# Fitting a nanobody to a thioredoxin family protein

How does a binder cover a surface where greasy side chains lie beside charged ones? Burying hydrocarbon releases water, but burying a charge is costly unless a partner replaces the water it loses. A thioredoxin family protein from Cytophagales, possibly one domain of a larger chain, poses this problem for a nanobody.

Target sequence: MKKASATQPNTALRSAQSAVLLIFFMPANLNTHPHRALLTALAESIQAQFGSHLRVLQIDEVENPDVMSSFGITETPTFVLVKQGVELWRQVGICTEKVLVSLIRQHLTDNK

Starting nanobody: QVQLVESGGGLVQAGGSLRLSCGASGTNIGLDVMGWYRQASGKQRELVASILLSGRTSYADSVKGRFTISRDNAKNTVYLQMNSLKPEDTAVYYCKAARFAPRGLDVYWGQGTQVTVSS

Modelled complex:
């Protein structure tokens, strides 16, 4: 008979329980302004669909170059899903909301 | 309430080494990104090195091979080991941390520690 092992949360690594979608935006300029607006609308729609189960963060390279560099982002837009400090997947380049939502749901079911 | 405190700065001869530390207080939650920036007199603040909660690191080209960033997640502390120091490394070094909060980044800055490299 196997006894269940109790694993307590690591107090030294207490991170937020919900997953985080990081959206790395293209640089702001006249050529990208319409694309950035569409990306913002996408981010807001995903945030609304997932509520408290997902934190959707928009990352601008000018404000947070350390975040960009640490995730090794070389192309924008890039989408990165993180949970408890672990990167679950990434998508380089724009994709449809339907595809993105499907990928997020797939990884939030604890199948990873 | 999160406070970052740097230590370990000082005066050192070219070719020498220093180890900077930055401890975070006021939170039990891990900081998602920690790192070091520096600002030399008359210049803009620049990223030196950063490290994710996972341990993934990134470095400015000017310090690669000489500086090593590390973190102790149990203590929410980040370190910068600076070897083979050059006069051009002279700057105020600032610790920065960021947390992925609901609907945004919470960003914290230390007050800075002076590093002076004499020729």
């Amino acid at each position: 008979m196997k006894k269940a092992s109790a694993t307590q949360p690591n107090t030294a690594l207490r991170s937020a329980q919900s997953a985080v979608l990081l959206i790395f935006f293209m640089p702001a300029n006249l050529n990208t302004h319409p694309h950035r607006a569409l990306l913002t609308a996408l981010a807001e729609s995903i945030q609304a669909q997932f509520g408290s189960h997902l934190r959707v963060l928009q990352i601008d390279e000018v404000e947070n170059p350390d975040v960009m560099s640490s995730f090794g982002i070389t192309e924008t837009p890039t989408f990165v899903l993180v949970k408890q400090g672990v990167e679950l997947w990434r998508q380089v380049g724009i994709c449809t909301e339907k595809v993105l939502v499907s990928l997020i749901r797939q990884h939030l079911t604890d199948n990873k | 309430q999160v406070q970052l405190v740097e230590s370990g700065g000082g005066l050192v001869q070219a070719g020498g080494s220093l180890r900077l530390s930055c401890g975070a207080s006021g939170t039990n939650i891990g900081l998602d990104v920690m790192g070091w920036y520096r600002q030399a007199s008359g210049k803009q603040r620049e990223l030196v090195a950063s490290i994710l909660l996972s341990g993934r690191t990134s470095y400015a080209d000017s310090v690669k091979g000489r500086f090593t960033i590390s973190r102790d997640n149990a203590k929410n502390t980040v370190y910068l080991q600076m070897n083979s120091l050059k006069p051009e490394d002279t700057a105020v070094y600032y610790c920065k941390a960021a947390r992925f909060a609901p609907r945004g980044l919470d960003v914290y800055w230390g007050q800075g520690t002076q590093v002076t490299v004499s020729s």

All structures and binding effects here come from calculation rather than experiment. Residues are numbered sequentially along each chain, not by an antibody scheme. Each round mutates the parent, meaning the best nanobody so far.

## Round 1: R56M

Nanobody Arg56, in CDR2, hydrogen-bonds to the backbone of target Ser70 and rests against Phe71, but lies near the like-charged Arg90. Is neutral methionine a good trade?

Result: Predicted binding is greatly reduced. Met56 only grazes Ser70. The lost hydrogen bond and aromatic contact probably outweigh any relief from repulsion.

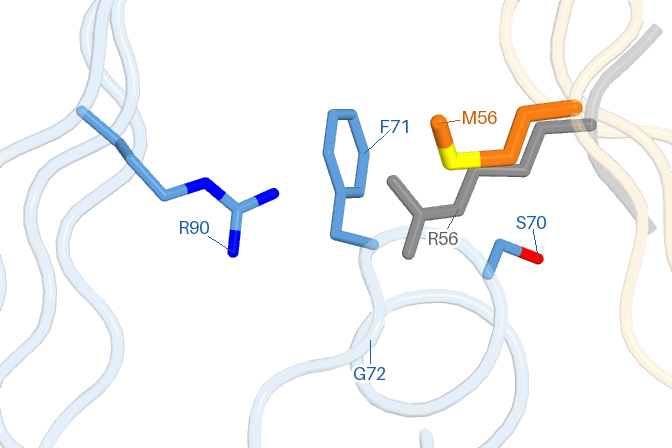
R56M beside target Ser70, Phe71 and Arg90, with the old side chain gray, the new one orange and target residues blue. Only one of the repeated predictions is pictured each time, with dashes for its possible hydrogen bonds; only those that persist from model to model count as bonds in the text.

## Round 2: L105R

Leu105, in the nanobody's CDR3, lies against target Ile59 and Asn64. What does a long, positive side chain do here?

Result: The variant underperforms badly in silico, and the model cannot place it reliably. Arginine probably brings a water-seeking charge to a spot that suits hydrocarbon.

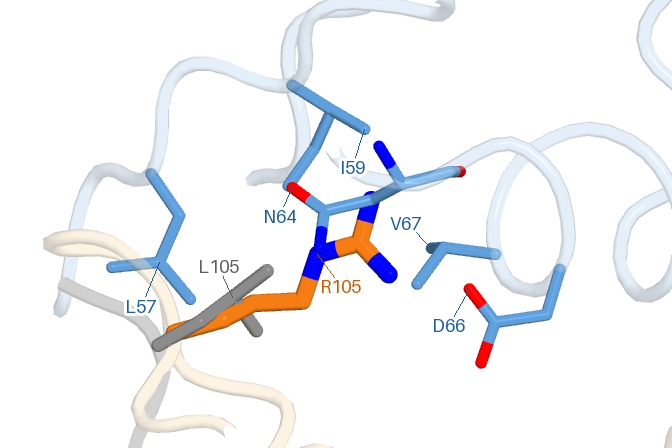
L105R, overlaid on the parent's pose, near target Ile59, Asn64 and Asp66.

## Round 3: F100N

Phe100 of CDR3 nestles among target Val20, Leu22, Leu57 and Phe71, while its backbone hydrogen-bonds to Arg55. Can asparagine stand in?

Result: The calculation strongly disfavors it, and no dependable binding geometry emerges. A small amide likely leaves this hydrophobic pocket underfilled.

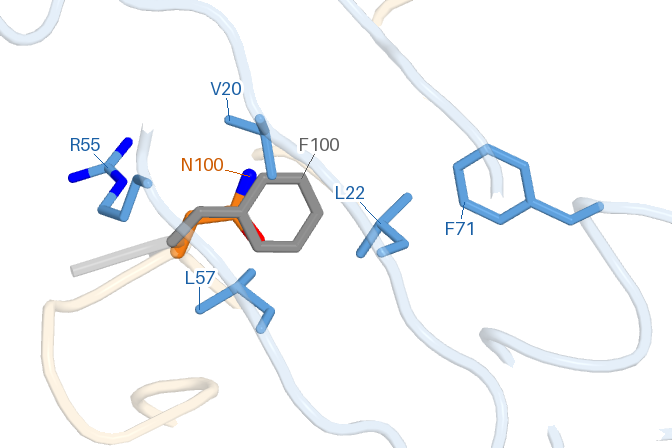
F100N among target Val20, Leu22, Leu57 and Phe71.

## Round 4: L52V/L53N/S54Q/F100D

In CDR2, Leu52 leans on target Ser70 and Phe71, Leu53 brushes Ser15 and Gly85, and Ser54 skims Gly85. What happens when all three change and the pocket residue Phe100 becomes aspartate?

Result: By the model, this nanobody is far less likely to bind, and its position is uncertain. A carboxylate among nonpolar side chains is a plausible cause, though the CDR2 mutations may contribute.

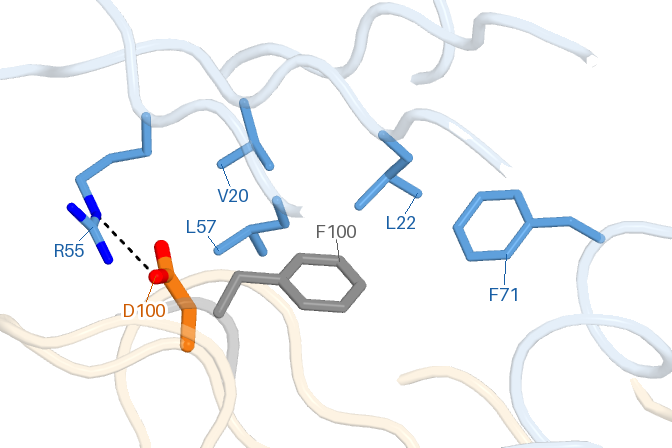
F100D with target Val20, Leu22, Leu57 and Phe71.

## Round 5: F100S

Serine is small and uncharged. Can it replace the nanobody's Phe100 against target Val20, Leu22, Leu57 and Phe71?

Result: Predicted binding is sharply reduced, with no trustworthy pose. Serine has the same backbone groups as phenylalanine, so the missing ring is the likely problem.

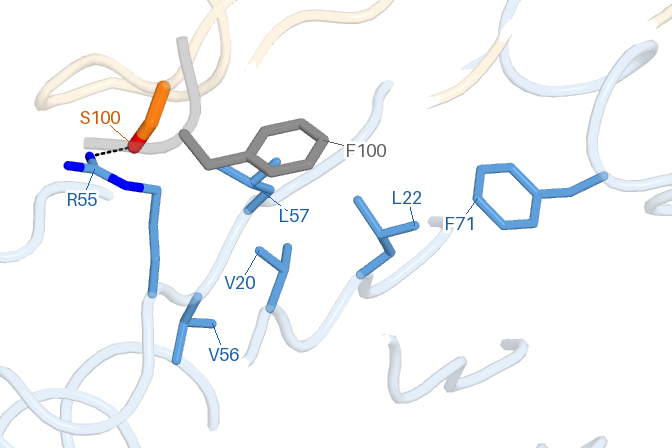
F100S facing target Val20, Leu22, Leu57 and Phe71.

## Round 6: L105P

Proline is nonpolar, like the CDR3 leucine that touches target Ile59 and Asn64. How does it fare in that place?

Result: It is heavily disfavored by the calculation, which finds no convincing arrangement. Proline has less reach and restricts the backbone, so it may both miss Ile59 and distort the loop.

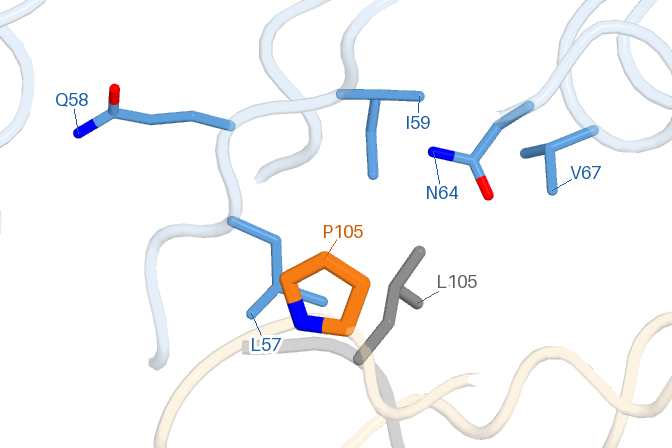
L105P near target Leu57, Ile59 and Asn64.

## Round 7: N28T

Asn28, in CDR1, makes only glancing contact with target Arg14. Does a threonine there matter?

Result: The variant outperforms the parent in silico and takes its place. Thr28 lightly touches target Ala12, Leu13 and Arg14, and nanobody Lys96 gains a hydrogen bond to target Asn64. The branched side chain may help settle CDR1, but such faint contacts do not fully explain the gain.

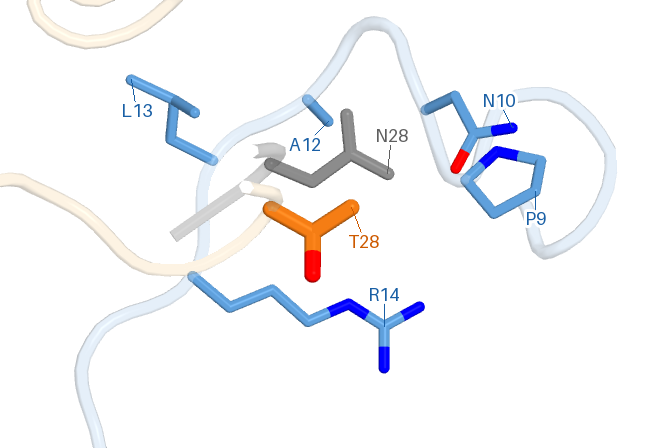
N28T alongside target Ala12, Leu13 and Arg14.

## Round 8: S58K

In the current parent, Ser58 of CDR2 sits against target Ser69 and hydrogen-bonds to it. How does lysine compare?

Result: The mutation is expected to reduce affinity severely, and the complex cannot be modelled with assurance. Lysine is probably too long to reproduce this close polar contact.

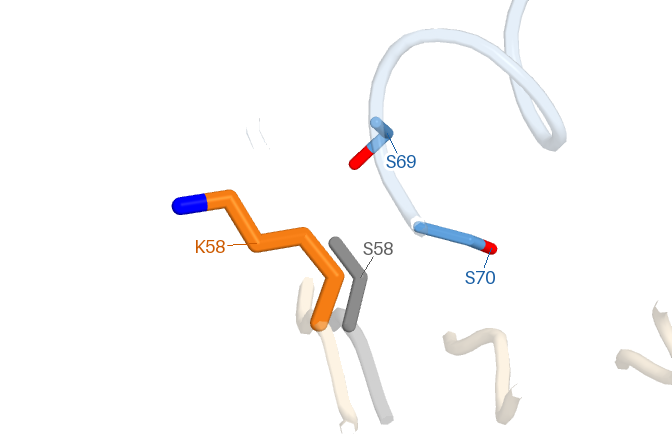
S58K next to target Ser69 and Ser70.

## Round 9: G30L/S50G/L52D/L53D

Gly30 of CDR1 forms a backbone hydrogen bond with target Arg14. In CDR2, Ser50 contacts Asp66 and hydrogen-bonds to Ser70, Leu52 meets Ser70 and Phe71, and Leu53 brushes Ser15 and Gly85. What follows from changing them together?

Result: The variant falls far below the parent in silico and has no well-defined pose. Removing the Ser50 hydroxyl and putting a charge beside target Phe71 could each hurt, but no mutation is isolated.

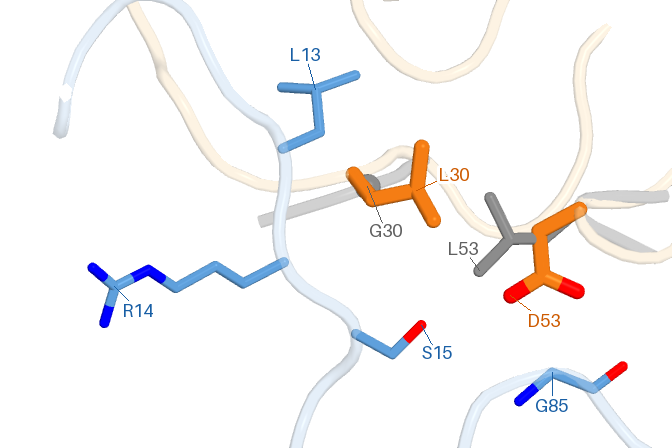
G30L and L53D, superimposed on the parent's pose, near target Leu13, Arg14, Ser15 and Gly85.

## Round 10: T27Y/T28E/P102Y/G104V

In CDR1, Thr27 has no lasting target contact and Thr28 skims Ala12, Leu13 and Arg14. In CDR3, Pro102 grazes target Arg55 and Gly104 grazes Leu57. What does extra bulk do at these edges?

Result: Predicted binding is essentially unchanged, so the parent stays. The pose shifts: Tyr102 meets target Gln47 and Arg55, Arg103 reaches Gln47, and Phe100 adds Val67. Meanwhile Glu28 drifts clear, Gly30 loses its bond to Arg14, and Leu105 leaves Ile59. Gains and losses appear to cancel.

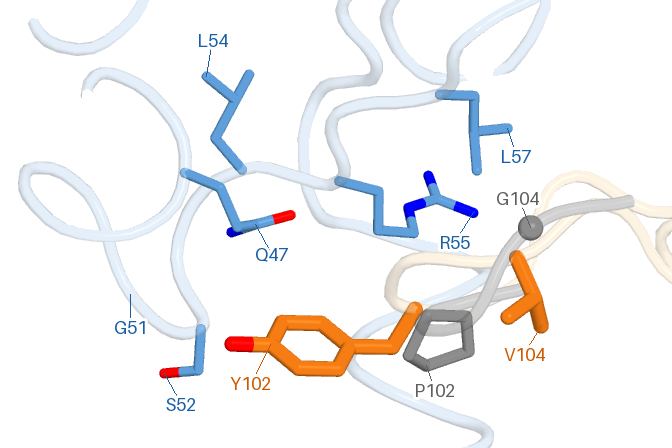
P102Y and G104V near target Gln47, Arg55 and Leu57.

## Round 11: G30E/S58G/K96R/F100E

Nanobody Gly30 bonds to the backbone of target Arg14, Ser58 bonds to Ser69, and Phe100 occupies the pocket. Lys96, in CDR3, forms a salt bridge with Asp66 and a hydrogen bond with Asn64. How does the interface respond when all four are replaced?

Result: Binding is much less likely by the model, which settles on no credible pose. Glutamate in the pocket is the leading suspect, given the other polar substitutions there. The effect of K96R alone remains unknown.

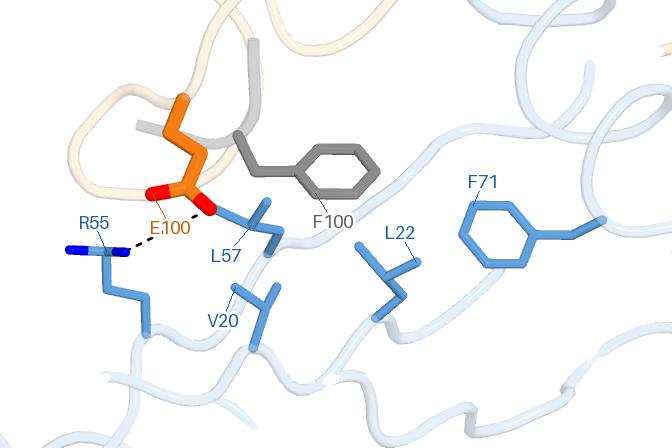
F100E amid target Val20, Leu22, Leu57 and Phe71.

## Round 12: A101G

Ala101 of CDR3 just reaches target Arg55 and Leu57. Does its methyl group count?

Result: The calculation has no real preference, and the parent is kept. Gly101 makes the same faint contacts, suggesting that the methyl adds little.

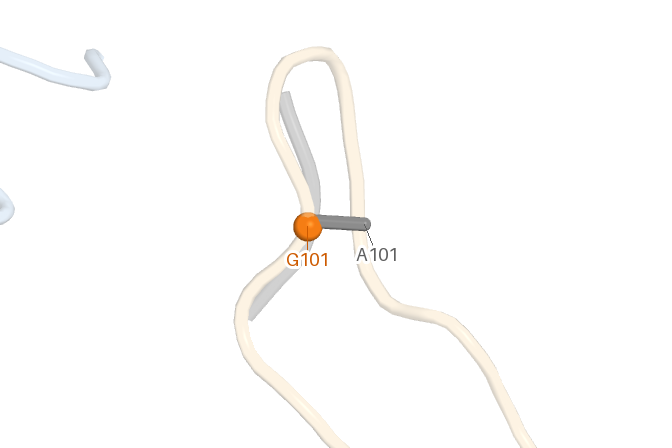
A101G, with no target residue near enough to be drawn.

## Round 13: T28D/I29T/A101T/P102T

All four nanobody residues touch the target lightly: Thr28 at Ala12, Leu13 and Arg14, Ile29 at Arg14 and Ala16, Ala101 at Arg55 and Leu57, and Pro102 at Arg55. What does a more polar rim do?

Result: Predicted binding is greatly reduced. Asp28 and Thr29 lose steady contact, Gly30 loses its bond to target Arg14, and Ser50 no longer lies against Asp66. The CDR3 threonines keep their light contacts. Round 10 absorbed similar losses at positions 28 and 30, so losing the hydrophobic Ile29 may matter, though this is not tested separately.

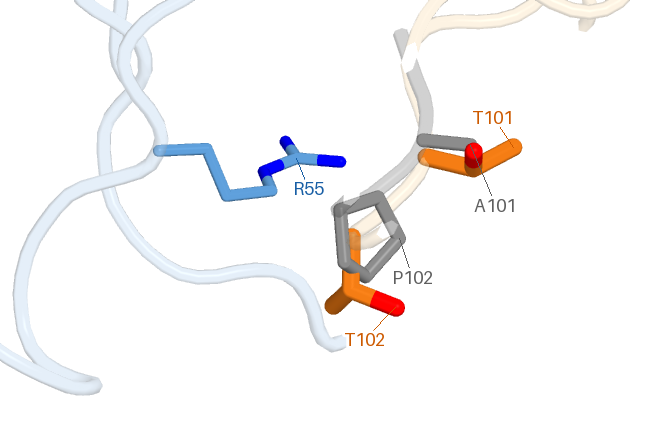
A101T and P102T beside target Arg55.

## Round 14: A98S

Ala98, in CDR3, has no persistent contact with the target. Can adding a hydroxyl make a difference?

Result: The mutation is expected to enhance affinity and is carried forward with N28T. Ser98 just reaches target Asp66, while Gly30 loses its backbone bond to Arg14. A hydroxyl may suit the carboxylate's surroundings, but the contacts offer no clear explanation.

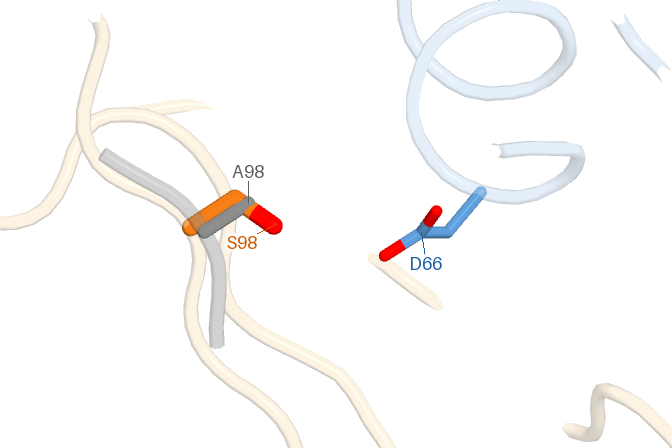
A98S near target Asp66.

## Round 15: I29F/G30I/A101G/P102E

In this parent, Ile29 rests on target Ala16 and Gly30 has no steady partner. Ala101 skims target Arg55 and Leu57, and Pro102 skims Gln47 and Arg55. What comes of a bulkier CDR1 and a remodelled CDR3?

Result: The calculation favors the variant, which becomes the parent. Phe29 lies against target Arg14 and Ile30 against Leu13 and Arg14, while both Thr28 and Ile30 make backbone hydrogen bonds with Arg14. Framework Asn76 gains contact with Leu13, although nanobody Val33 loses Asp66. Gly101 and Glu102 remain peripheral.

A closer CDR1 fit is the likeliest reason, since A101G alone was neutral, but Glu102 near the positive Arg55 could also help.

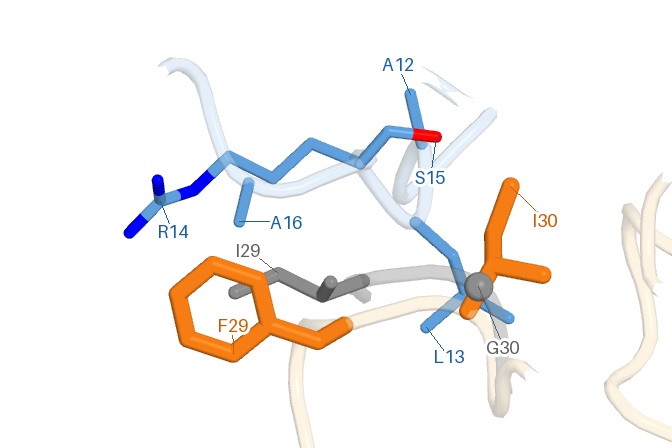
I29F and G30I along target Leu13, Arg14 and Ala16.

## Round 16: F100L

Nanobody Phe100 still touches target Val20, Leu22, Leu57 and Phe71, with its backbone bonded to Arg55. Can another hydrophobic side chain do its job?

Result: The variant underperforms in silico, so phenylalanine stays. Leu100 keeps Leu22 and Leu57 but loses Val20, Phe71 and the Arg55 bond. New hydrogen bonds from nanobody Ser58 to target Ser69, and from Lys96 to the Glu63 backbone, do not compensate. Leucine apparently has suitable chemistry but too little size to span the pocket.

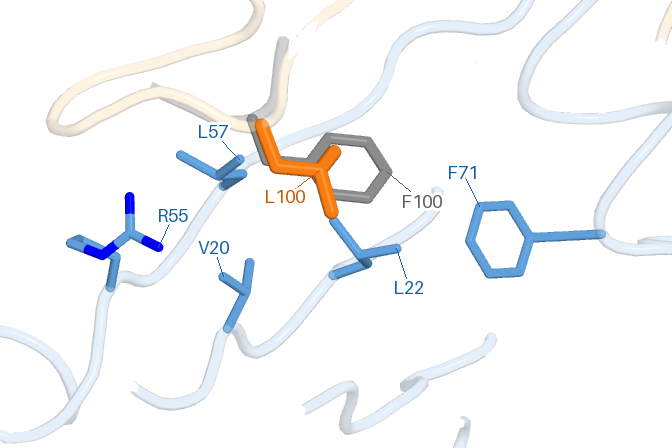
F100L with target Val20, Leu22, Leu57 and Phe71.

## What does this target want?

The best design comes from round 15 and carries N28T/I29F/G30I/A98S/A101G/P102E. It far outperforms the starting nanobody in silico, and its interface is modelled with confidence.

Final nanobody: QVQLVESGGGLVQAGGSLRLSCGASGTTFILDVMGWYRQASGKQRELVASILLSGRTSYADSVKGRFTISRDNAKNTVYLQMNSLKPEDTAVYYCKASRFGERGLDVYWGQGTQVTVSS

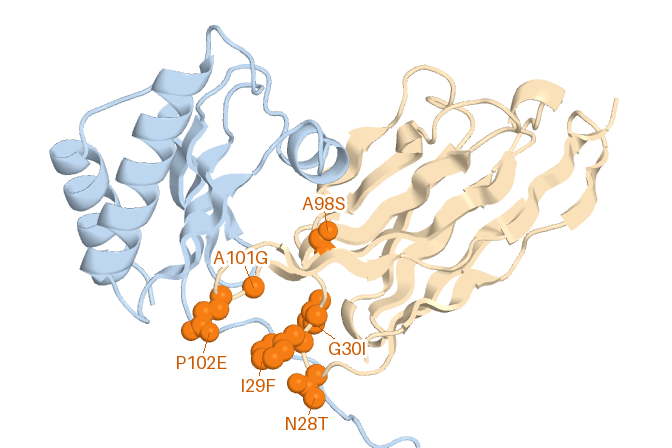
The whole final complex, with the target pale blue, the nanobody pale orange and side chains that differ from the start as orange spheres.

The predictions favor a large aromatic side chain at nanobody position 100, filling the pocket of target Val20, Leu22, Leu57 and Phe71. Nearby, they favor Leu105 against target Ile59 and Asn64.

Along the target's helical stretch, the preferred design offers polar partners: nanobody Lys96, Tyr37 and Ser50 for Asp66, a small Ser58 for Ser69, and Arg56 for the Ser70 backbone. Arg56 and Leu52 also cover Phe71, and serine is preferred to alanine at 98. In CDR1, the favored combination is Thr28 with bulky, hydrophobic residues at 29 and 30, lying along target Leu13 and Arg14 and making backbone hydrogen bonds. Positions 101 and 102 seem more permissive.

The calculations argue against smaller or polar residues at 100, arginine or proline at 105, lysine at 58, and giving up Arg56 for methionine just to remove a like charge.